# Side-chain changes in a nanobody against SMCR8

The target was the uDENN domain of the human guanine nucleotide exchange protein SMCR8: LSGAKFSRDFILISEFSEQVGPQPLLTIPNDTKVFGTFDLNYFSLRIMSVDYQASFVGHPPGSAYPKLNFVEDSKVVLGDSKEGAFAYVHHLTLYDLEARGFVRPFCMAYISADQHKIMQQFQELSAEFSRASECLKTGNRKAFAGELEKKLKDLDYTRTVLHTETEIQKKAN

The starting binder was a 118-residue nanobody: QVQLVESGGGLVQPGGSLRLSCAASGFTFSNANITWVRQAPGKGPEWIAVILSDGITYRTDSTKGRFTISRDNAKNTLYLQMTSLKPEDTALYYCAKREHPYSRGYYRGPGTQVTVSS

A model of the two together, with the target as the first chain:
């Protein structure tokens, strides 16, 4: 039985990066003394690589393209003897203009050395993390729509400039 | 200081195989987790796989069963064995390593071009 490589329960939020794959984004608390020898990069890979059944819940408003894959949140409990950890793991996706297909996978995990605690508190963890996920998605949808509108305005301006330059060249010839 | 240099790319027909290499220097290779990433023309980068210092691997689903990542610590070299290549695998392939556990920064090589065409 390997001992825990961290000194207290904490939350890890991980994201998928196209350049390096799953990686830690932040922890709560943000205190490096908590982690000891706990490998945040390894654990981000572990929790974001967990197989889960993705469910299609329907296209979000404005999602008309086949490559926009909306995936329902998933919830998993896992243990990892390498780090001496047990985790409640909550997978979600958010909209991101810089991500492939405009969606970016994220993962929120509650990490503890105490498996019994995780199992006993599963319903509370699920309810709290589901509420946090919906708050993030609500804000993300508003921000994403705003960013998209700005991009469309920039592209329309560019198209107008290019059209004007083409018409000037035609007249000069 | 940190250098990653890819090789082994080229032109190959669909269904073919290639083995890419990434020569590493400027850091303790055996302690590092190293990734392969590709970038097709006109598209953003796509993470493919990582191999940890202890040999455990993780990979993207899109190349599952066709691409295998491996390492040779004695030669400070990372490999990507690619089989059953498809035209959509055409891309610049490069290796990357993170600076440290909390860093979002990374080092990457210049890449090696793989073109799959009949």
């Amino acid at each position: 039985l390997s001992g825990a490589k961290f000194s207290r329960d904490f939350i890890l939020i991980s994201e998928f990066s196209e350049q390096v794959g799953p990686q830690p984004l932040l922890t709560i608390p943000n205190d490096t003394k908590v982690f000891g020898t706990f490998d945040l990069n390894y654990f981000s890979l572990r929790i974001m690589s967990v197989d889960y059944q993705a469910s299609f819940v329907g296209h979000p408003p404005g999602s008309a393209y086949p490559k926009l894959n909306f995936v329902e949140d998933s919830k998993v409990v896992l243990g990892d003897s390498k780090e001496g950890a047990f985790a409640y793991v909550h997978h979600l996706t958010l909209y991101d203009l810089e991500a492939r297909g405009f969606v970016r996978p994220f993962c929120m995990a509650y990490i503890s050395a105490d498996q019994h605690k995780i199992m006993q508190q599963f319903q509370e963890l699920s309810a709290e993390f589901s509420r946090a996920s919906e708050c993030l998605k609500t804000g993300n949808r508003k921000a994403f729509a705003g960013e998209l509108e700005k991009k469309l305005k920039d592209l329309d301006y560019t198209r107008t400039v290019l059209h004007t330059e083409t018409e000037i060249q035609k007249k000069a010839n | 200081q940190v250098q990653l240099v890819e090789s082994g790319g080229g032109l190959v027909q669909p269904g073919g195989s290639l083995r890419l290499s990434c020569a590493a220097s400027g850091f303790t290779f055996s302690n590092a987790n190293i990734t392969w990433v590709r970038q097709a023309p006109g598209k953003g980068p796509e993470w493919i796989a990582v191999i940890l210092s202890d040999g455990i691997t993780y990979r993207t689903d899109s190349t599952k069963g066709r691409f295998t990542i491996s390492r040779d610590n004695a030669k400070n070299t990372l490999y990507l064995q690619m089989t059953s290549l498809k035209p959509e695998d055409t891309a610049l392939y490069y290796c990357a390593k993170r600076e440290h556990p909390y860093s979002r920064g990374y080092y990457r090589g210049p890449g090696t071009q793989v073109t799959v065409s009949s």

Residues are numbered sequentially along each chain, not by an antibody scheme. All structures and outcomes here were computed, and none was measured in an experiment.

The site combined the target's strands and turn from F16 to L25 with a loop and helical stretch from G36 to S49. The nanobody's framework lay against the strands, CDR2 faced the helix, and CDR3 reached both. Each candidate was made from the running best and compared with it.

## 1. Y106->W

Binder Y106, in CDR3, hydrogen-bonded to target Q19 and rested against Q19 and V20. With Y106->W in place, predicted binding rose sharply, and this candidate became the running best.

The tryptophan kept only the V20 contact, while binder W47 gained a backbone hydrogen bond to target Q19. The larger ring may have covered the nonpolar valine better.

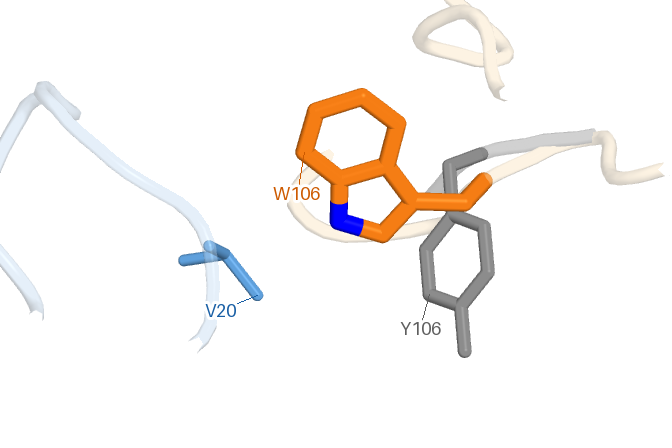
Y106->W beside target V20, with the old binder laid onto the new pose, the old side chain gray, the new one orange and the target blue. Dashes in these pictures mark polar contacts in a single prediction; the text goes by what most predictions agree on, which may be fewer bonds.

## 2. R98->F

Binder R98, in CDR3, hydrogen-bonded to target Q23 and lay against N41. R98->F was predicted to make the nanobody bind far worse.

Phenylalanine still reached target N41 but could not bond to Q23. A nonpolar ring probably made a poor partner for these amide side chains.

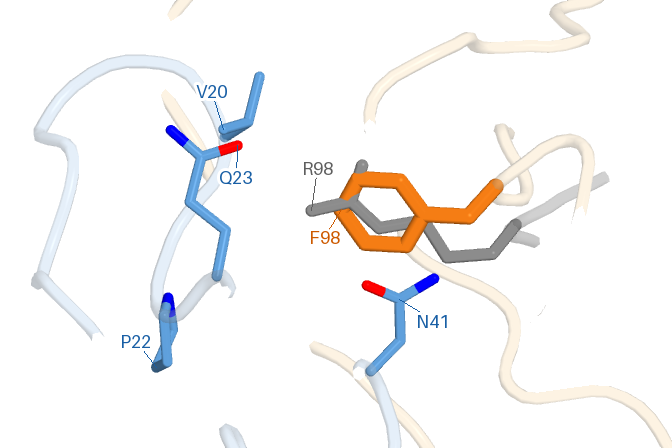
R98->F with target V20, P22, Q23 and N41.

## 3. Y58->H

Consider Y58->H in CDR2, where the tyrosine touched target P22, M48 and S49. Relative to the running best, computed affinity was lowered.

Histidine met target S49 and Y52, hydrogen-bonding to Y52 and the L45 backbone. These polar gains apparently did not repay the loss of nonpolar contact with P22 and M48.

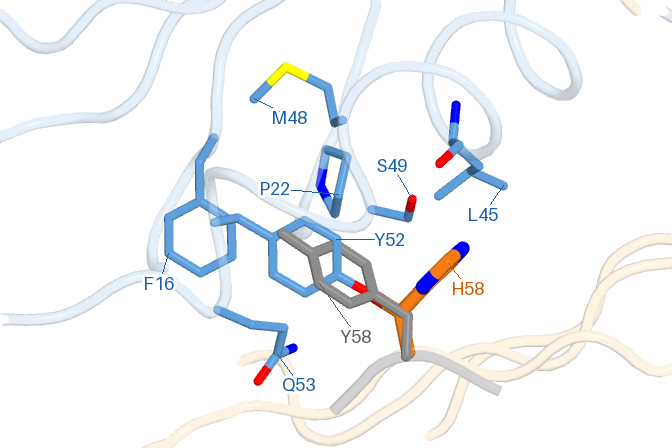
Y58->H among target P22, L45, M48, S49 and Y52.

## 4. P101->H

Binder P101, in CDR3, sat against target D39 and hydrogen-bonded through its backbone to L40 and N41. With P101->H in place, modelled binding stayed about level, and proline was retained.

Histidine preserved those interactions, touched target T37 and F38, and bonded to the G36 and F38 backbones. Neighbouring binder Y102 lost contacts with the same loop, perhaps cancelling the gain.

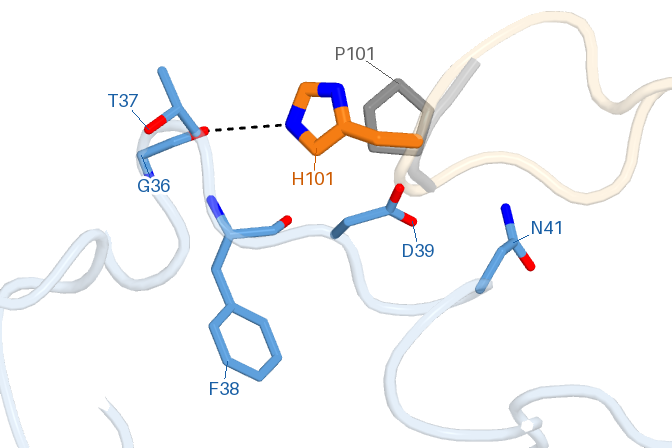
P101->H beside target G36, T37, F38, D39 and N41.

## 5. R104->Q

Binder R104, in CDR3, hydrogen-bonded to target Q23 and the backbone of P24. R104->Q made little difference to predicted binding and was not carried forward.

Glutamine only grazed those residues, but new contacts appeared elsewhere, including a salt bridge from binder D54 to target R46. Either the arginine's bonds contributed little or these shifts compensated.

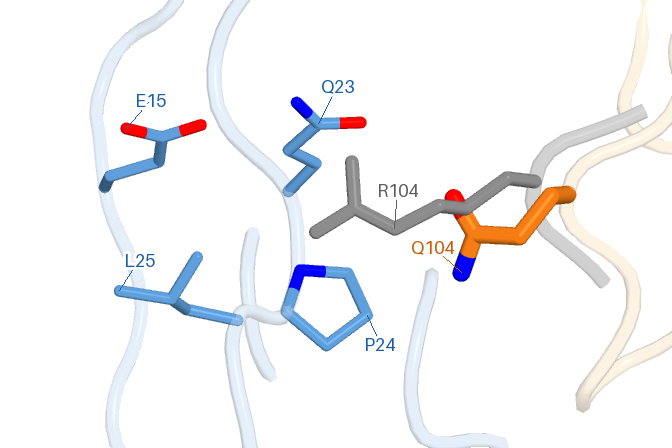
R104->Q with target E15, Q23, P24 and L25.

## 6. Y58->S

Y58->S removed the binder ring that spanned target P22, M48 and S49. Expected affinity was lower than that of the running best.

Serine made only faint contact with target S49, and binder Y102 also lost contacts. The likely problem was reach: serine offered a hydroxyl but was too short to bridge strand and helix.

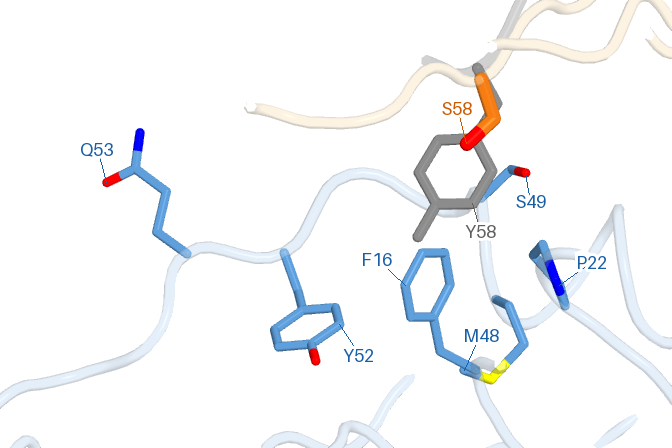
Y58->S among target F16, P22, M48 and S49.

## 7. Y102->L

Binder Y102, in CDR3, nestled against target F35 and L40 and hydrogen-bonded to the backbones of F35, G36 and F38. With Y102->L in place, predicted binding fell steeply.

The nanobody could not be placed reliably, so the leucine's contacts were unknown. Losing both the aromatic face and the hydroxyl may have removed an anchor on the target loop.

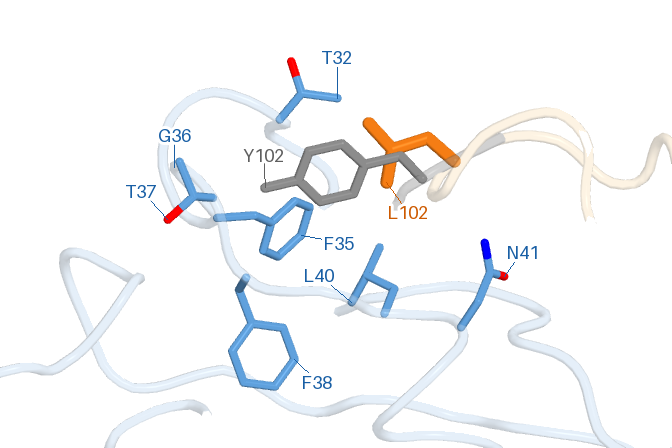
Y102->L with target F35, G36, F38 and L40.

## 8. Y58->D

Y58->D put a short, charged side chain where the binder's tyrosine met target P22, M48 and S49. In the predictions, this probably made the nanobody bind worse.

Aspartate merely brushed target S49 and Q53. Like histidine and serine, it gave up P22 and M48, a nonpolar surface unlikely to welcome a carboxylate.

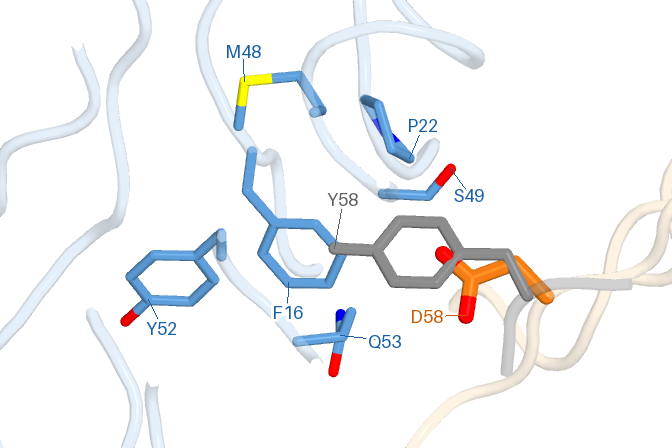
Y58->D among target P22, M48, S49 and Q53.

## 9. R104->L

Consider R104->L, which replaced the binder arginine bonded to target Q23 and the P24 backbone. Modelled affinity dropped below that of the running best.

Leucine leaned on both residues without hydrogen-bonding, and binder R98 lost its own bond to target Q23. Since glutamine had been tolerated, polarity seemed to matter more here than positive charge.

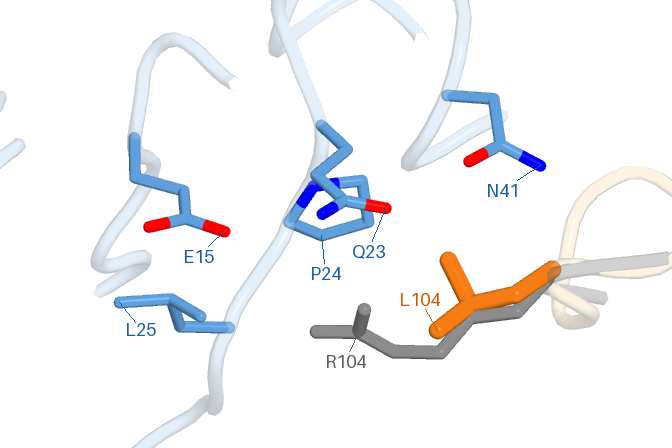
R104->L with target E15, Q23, P24 and N41.

## 10. R104->P

The running best still had R104 hydrogen-bonded to target Q23 and the P24 backbone. With R104->P in place, computed binding fell.

Proline made no lasting contact with the target, and binder H100 lost its backbone bond to target N41. Besides being nonpolar like leucine, proline restricts the backbone and may have distorted CDR3.

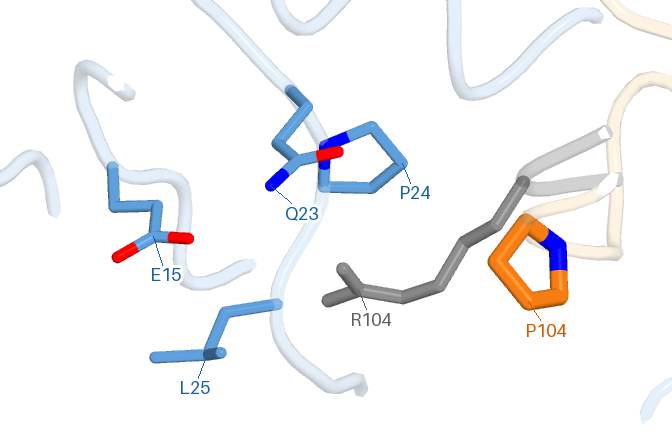
R104->P with target E15, Q23, P24 and L25.

## 11. S103->N

Binder S103, in CDR3, hydrogen-bonded through its backbone to target N41. S103->N was predicted to make the nanobody bind better, and it joined W106 in the running best.

Asparagine kept the same bond, and binder Y102 gained contact with target T32. The loop may have settled differently, but the mutated residue's own contacts did not explain the improvement.

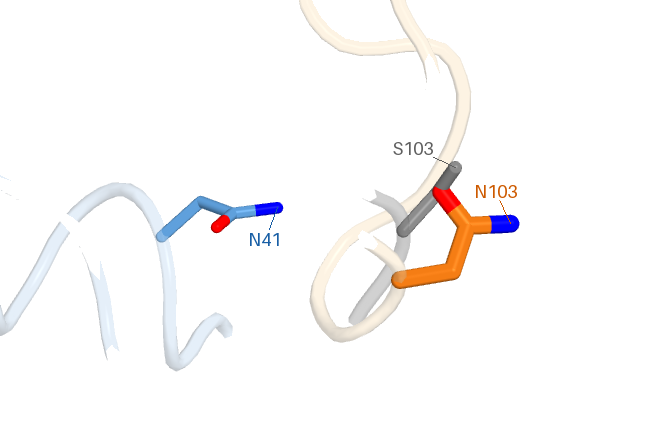
S103->N beside target N41.

## 12. N33->P

Consider N33->P in CDR1, where the asparagine only skimmed target Y42 and K82. Predicted affinity was raised relative to the running best, and the mutation was carried forward.

Proline settled against target L45, although binder W47 lost its backbone bond to target Q19. A compact nonpolar ring plausibly suited the helix's leucine better than an amide did, and may also have stiffened CDR1.

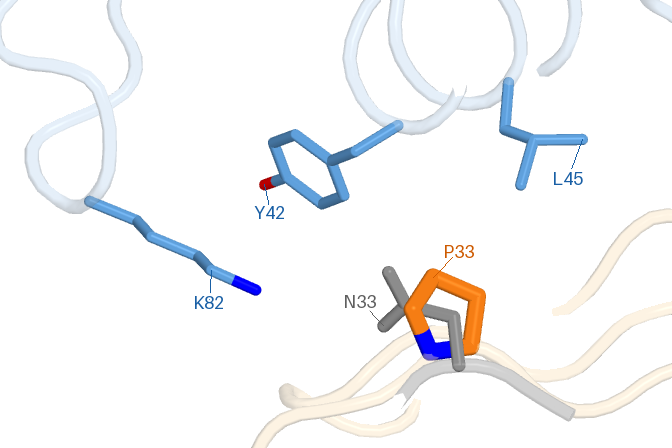
N33->P with target Y42, L45 and K82.

## 13. L52->M

Binder L52, in CDR2, lay against target L45 and R46. With L52->M in place, expected binding was essentially unchanged, so leucine stayed.

Methionine kept target L45 and exchanged R46 for Y42, amid gains and losses elsewhere. Either hydrophobic side chain seemed able to cover this face of the helix.

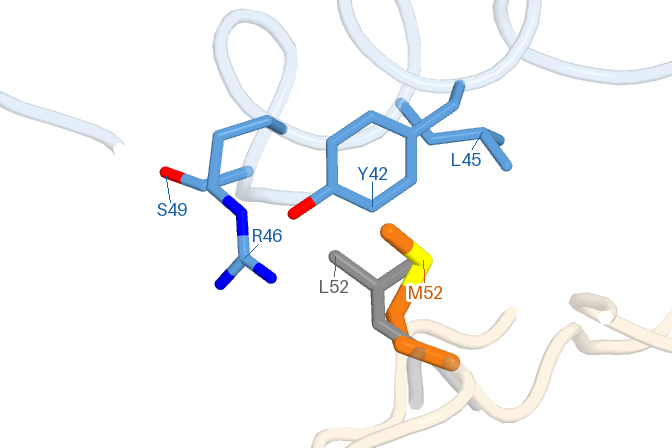
L52->M beside target Y42, L45, R46 and S49.

## 14. D54->W

Binder D54, in CDR2, formed a salt bridge with target R46 in the running best. D54->W made modelled binding much worse.

No trustworthy bound arrangement emerged. Tryptophan removed the negative charge facing the arginine and added considerable bulk, and either change could have been responsible.

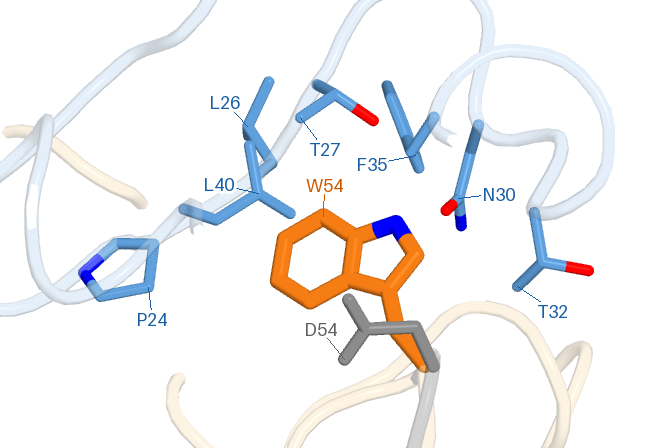
D54->W with the old binder laid onto the new pose, showing target P24, L26, T27, N30, T32, F35 and L40.

## 15. R98->Q

R98->Q replaced a binder arginine that now rested against target N41. Relative to the running best, computed affinity was greatly lowered.

The complex was too uncertain for new contacts to be read. As both phenylalanine and polar glutamine had fared badly, the position probably depended on arginine's charge, length or both.

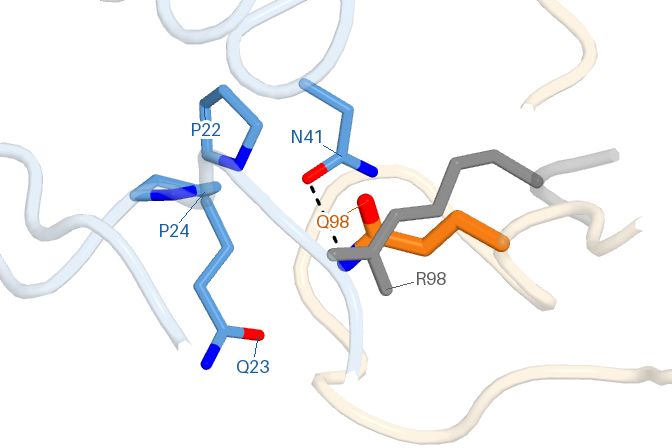
R98->Q with target P22, Q23, P24 and N41.

## 16. W106->Y

Binder W106 covered target V20, and W106->Y restored the starting residue. With it in place, predicted binding fell, and tryptophan was retained.

Tyrosine hydrogen-bonded to the backbone of target V20 instead of pressing against that residue. This agreed in direction with the first candidate and suggested that nonpolar coverage was worth more here than a hydrogen bond.

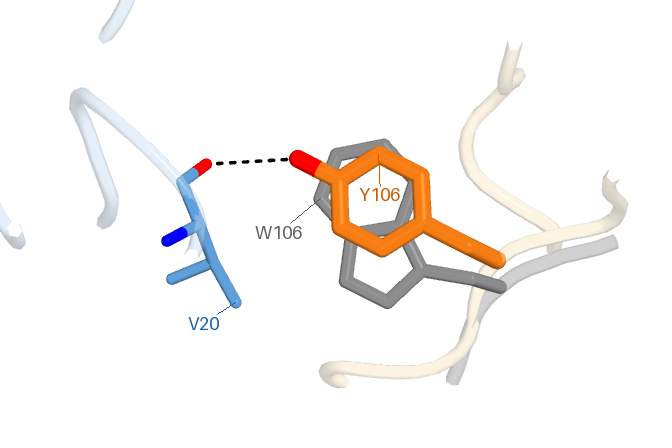
W106->Y beside target V20.

## What the target wants from a binder

The best design carried N33->P + S103->N + Y106->W and was predicted to bind far better than the start, with a confidently modelled interface.

Its sequence was: QVQLVESGGGLVQPGGSLRLSCAASGFTFSNAPITWVRQAPGKGPEWIAVILSDGITYRTDSTKGRFTISRDNAKNTLYLQMTSLKPEDTALYYCAKREHPYNRGWYRGPGTQVTVSS

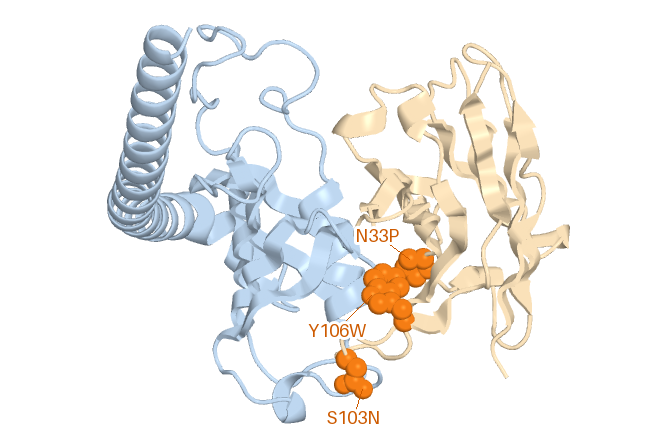
The whole final complex, with the target pale blue, the binder pale orange, and binder side chains P33, N103 and W106 as orange spheres.

Along the target's strands, the predictions favored large aromatic side chains. Binder W106 covered target V20, and binder Y58 spanned target F16, P22, M48 and S49. Framework W47 also lay across the strands, and binder E46 paired with target R100, though neither was varied.

On the helix, they favored nonpolar residues around target L45: proline at binder position 33, and leucine or methionine at 52. Beside these, binder D54 supplied an acidic partner for target R46.

In CDR3, they favored arginine at 98, tyrosine at 102, asparagine over serine at 103, and a long polar side chain at 104. The backbone of binder H100, P101 and N103 held target N41, which may explain why position 101 accepted histidine.

The predictions argued against smaller polar residues at binder position 58, leucine or proline at 104, and tyrosine at 106. The heaviest penalties came with the replacements tried for binder D54, R98 and Y102, making these the first residues to preserve.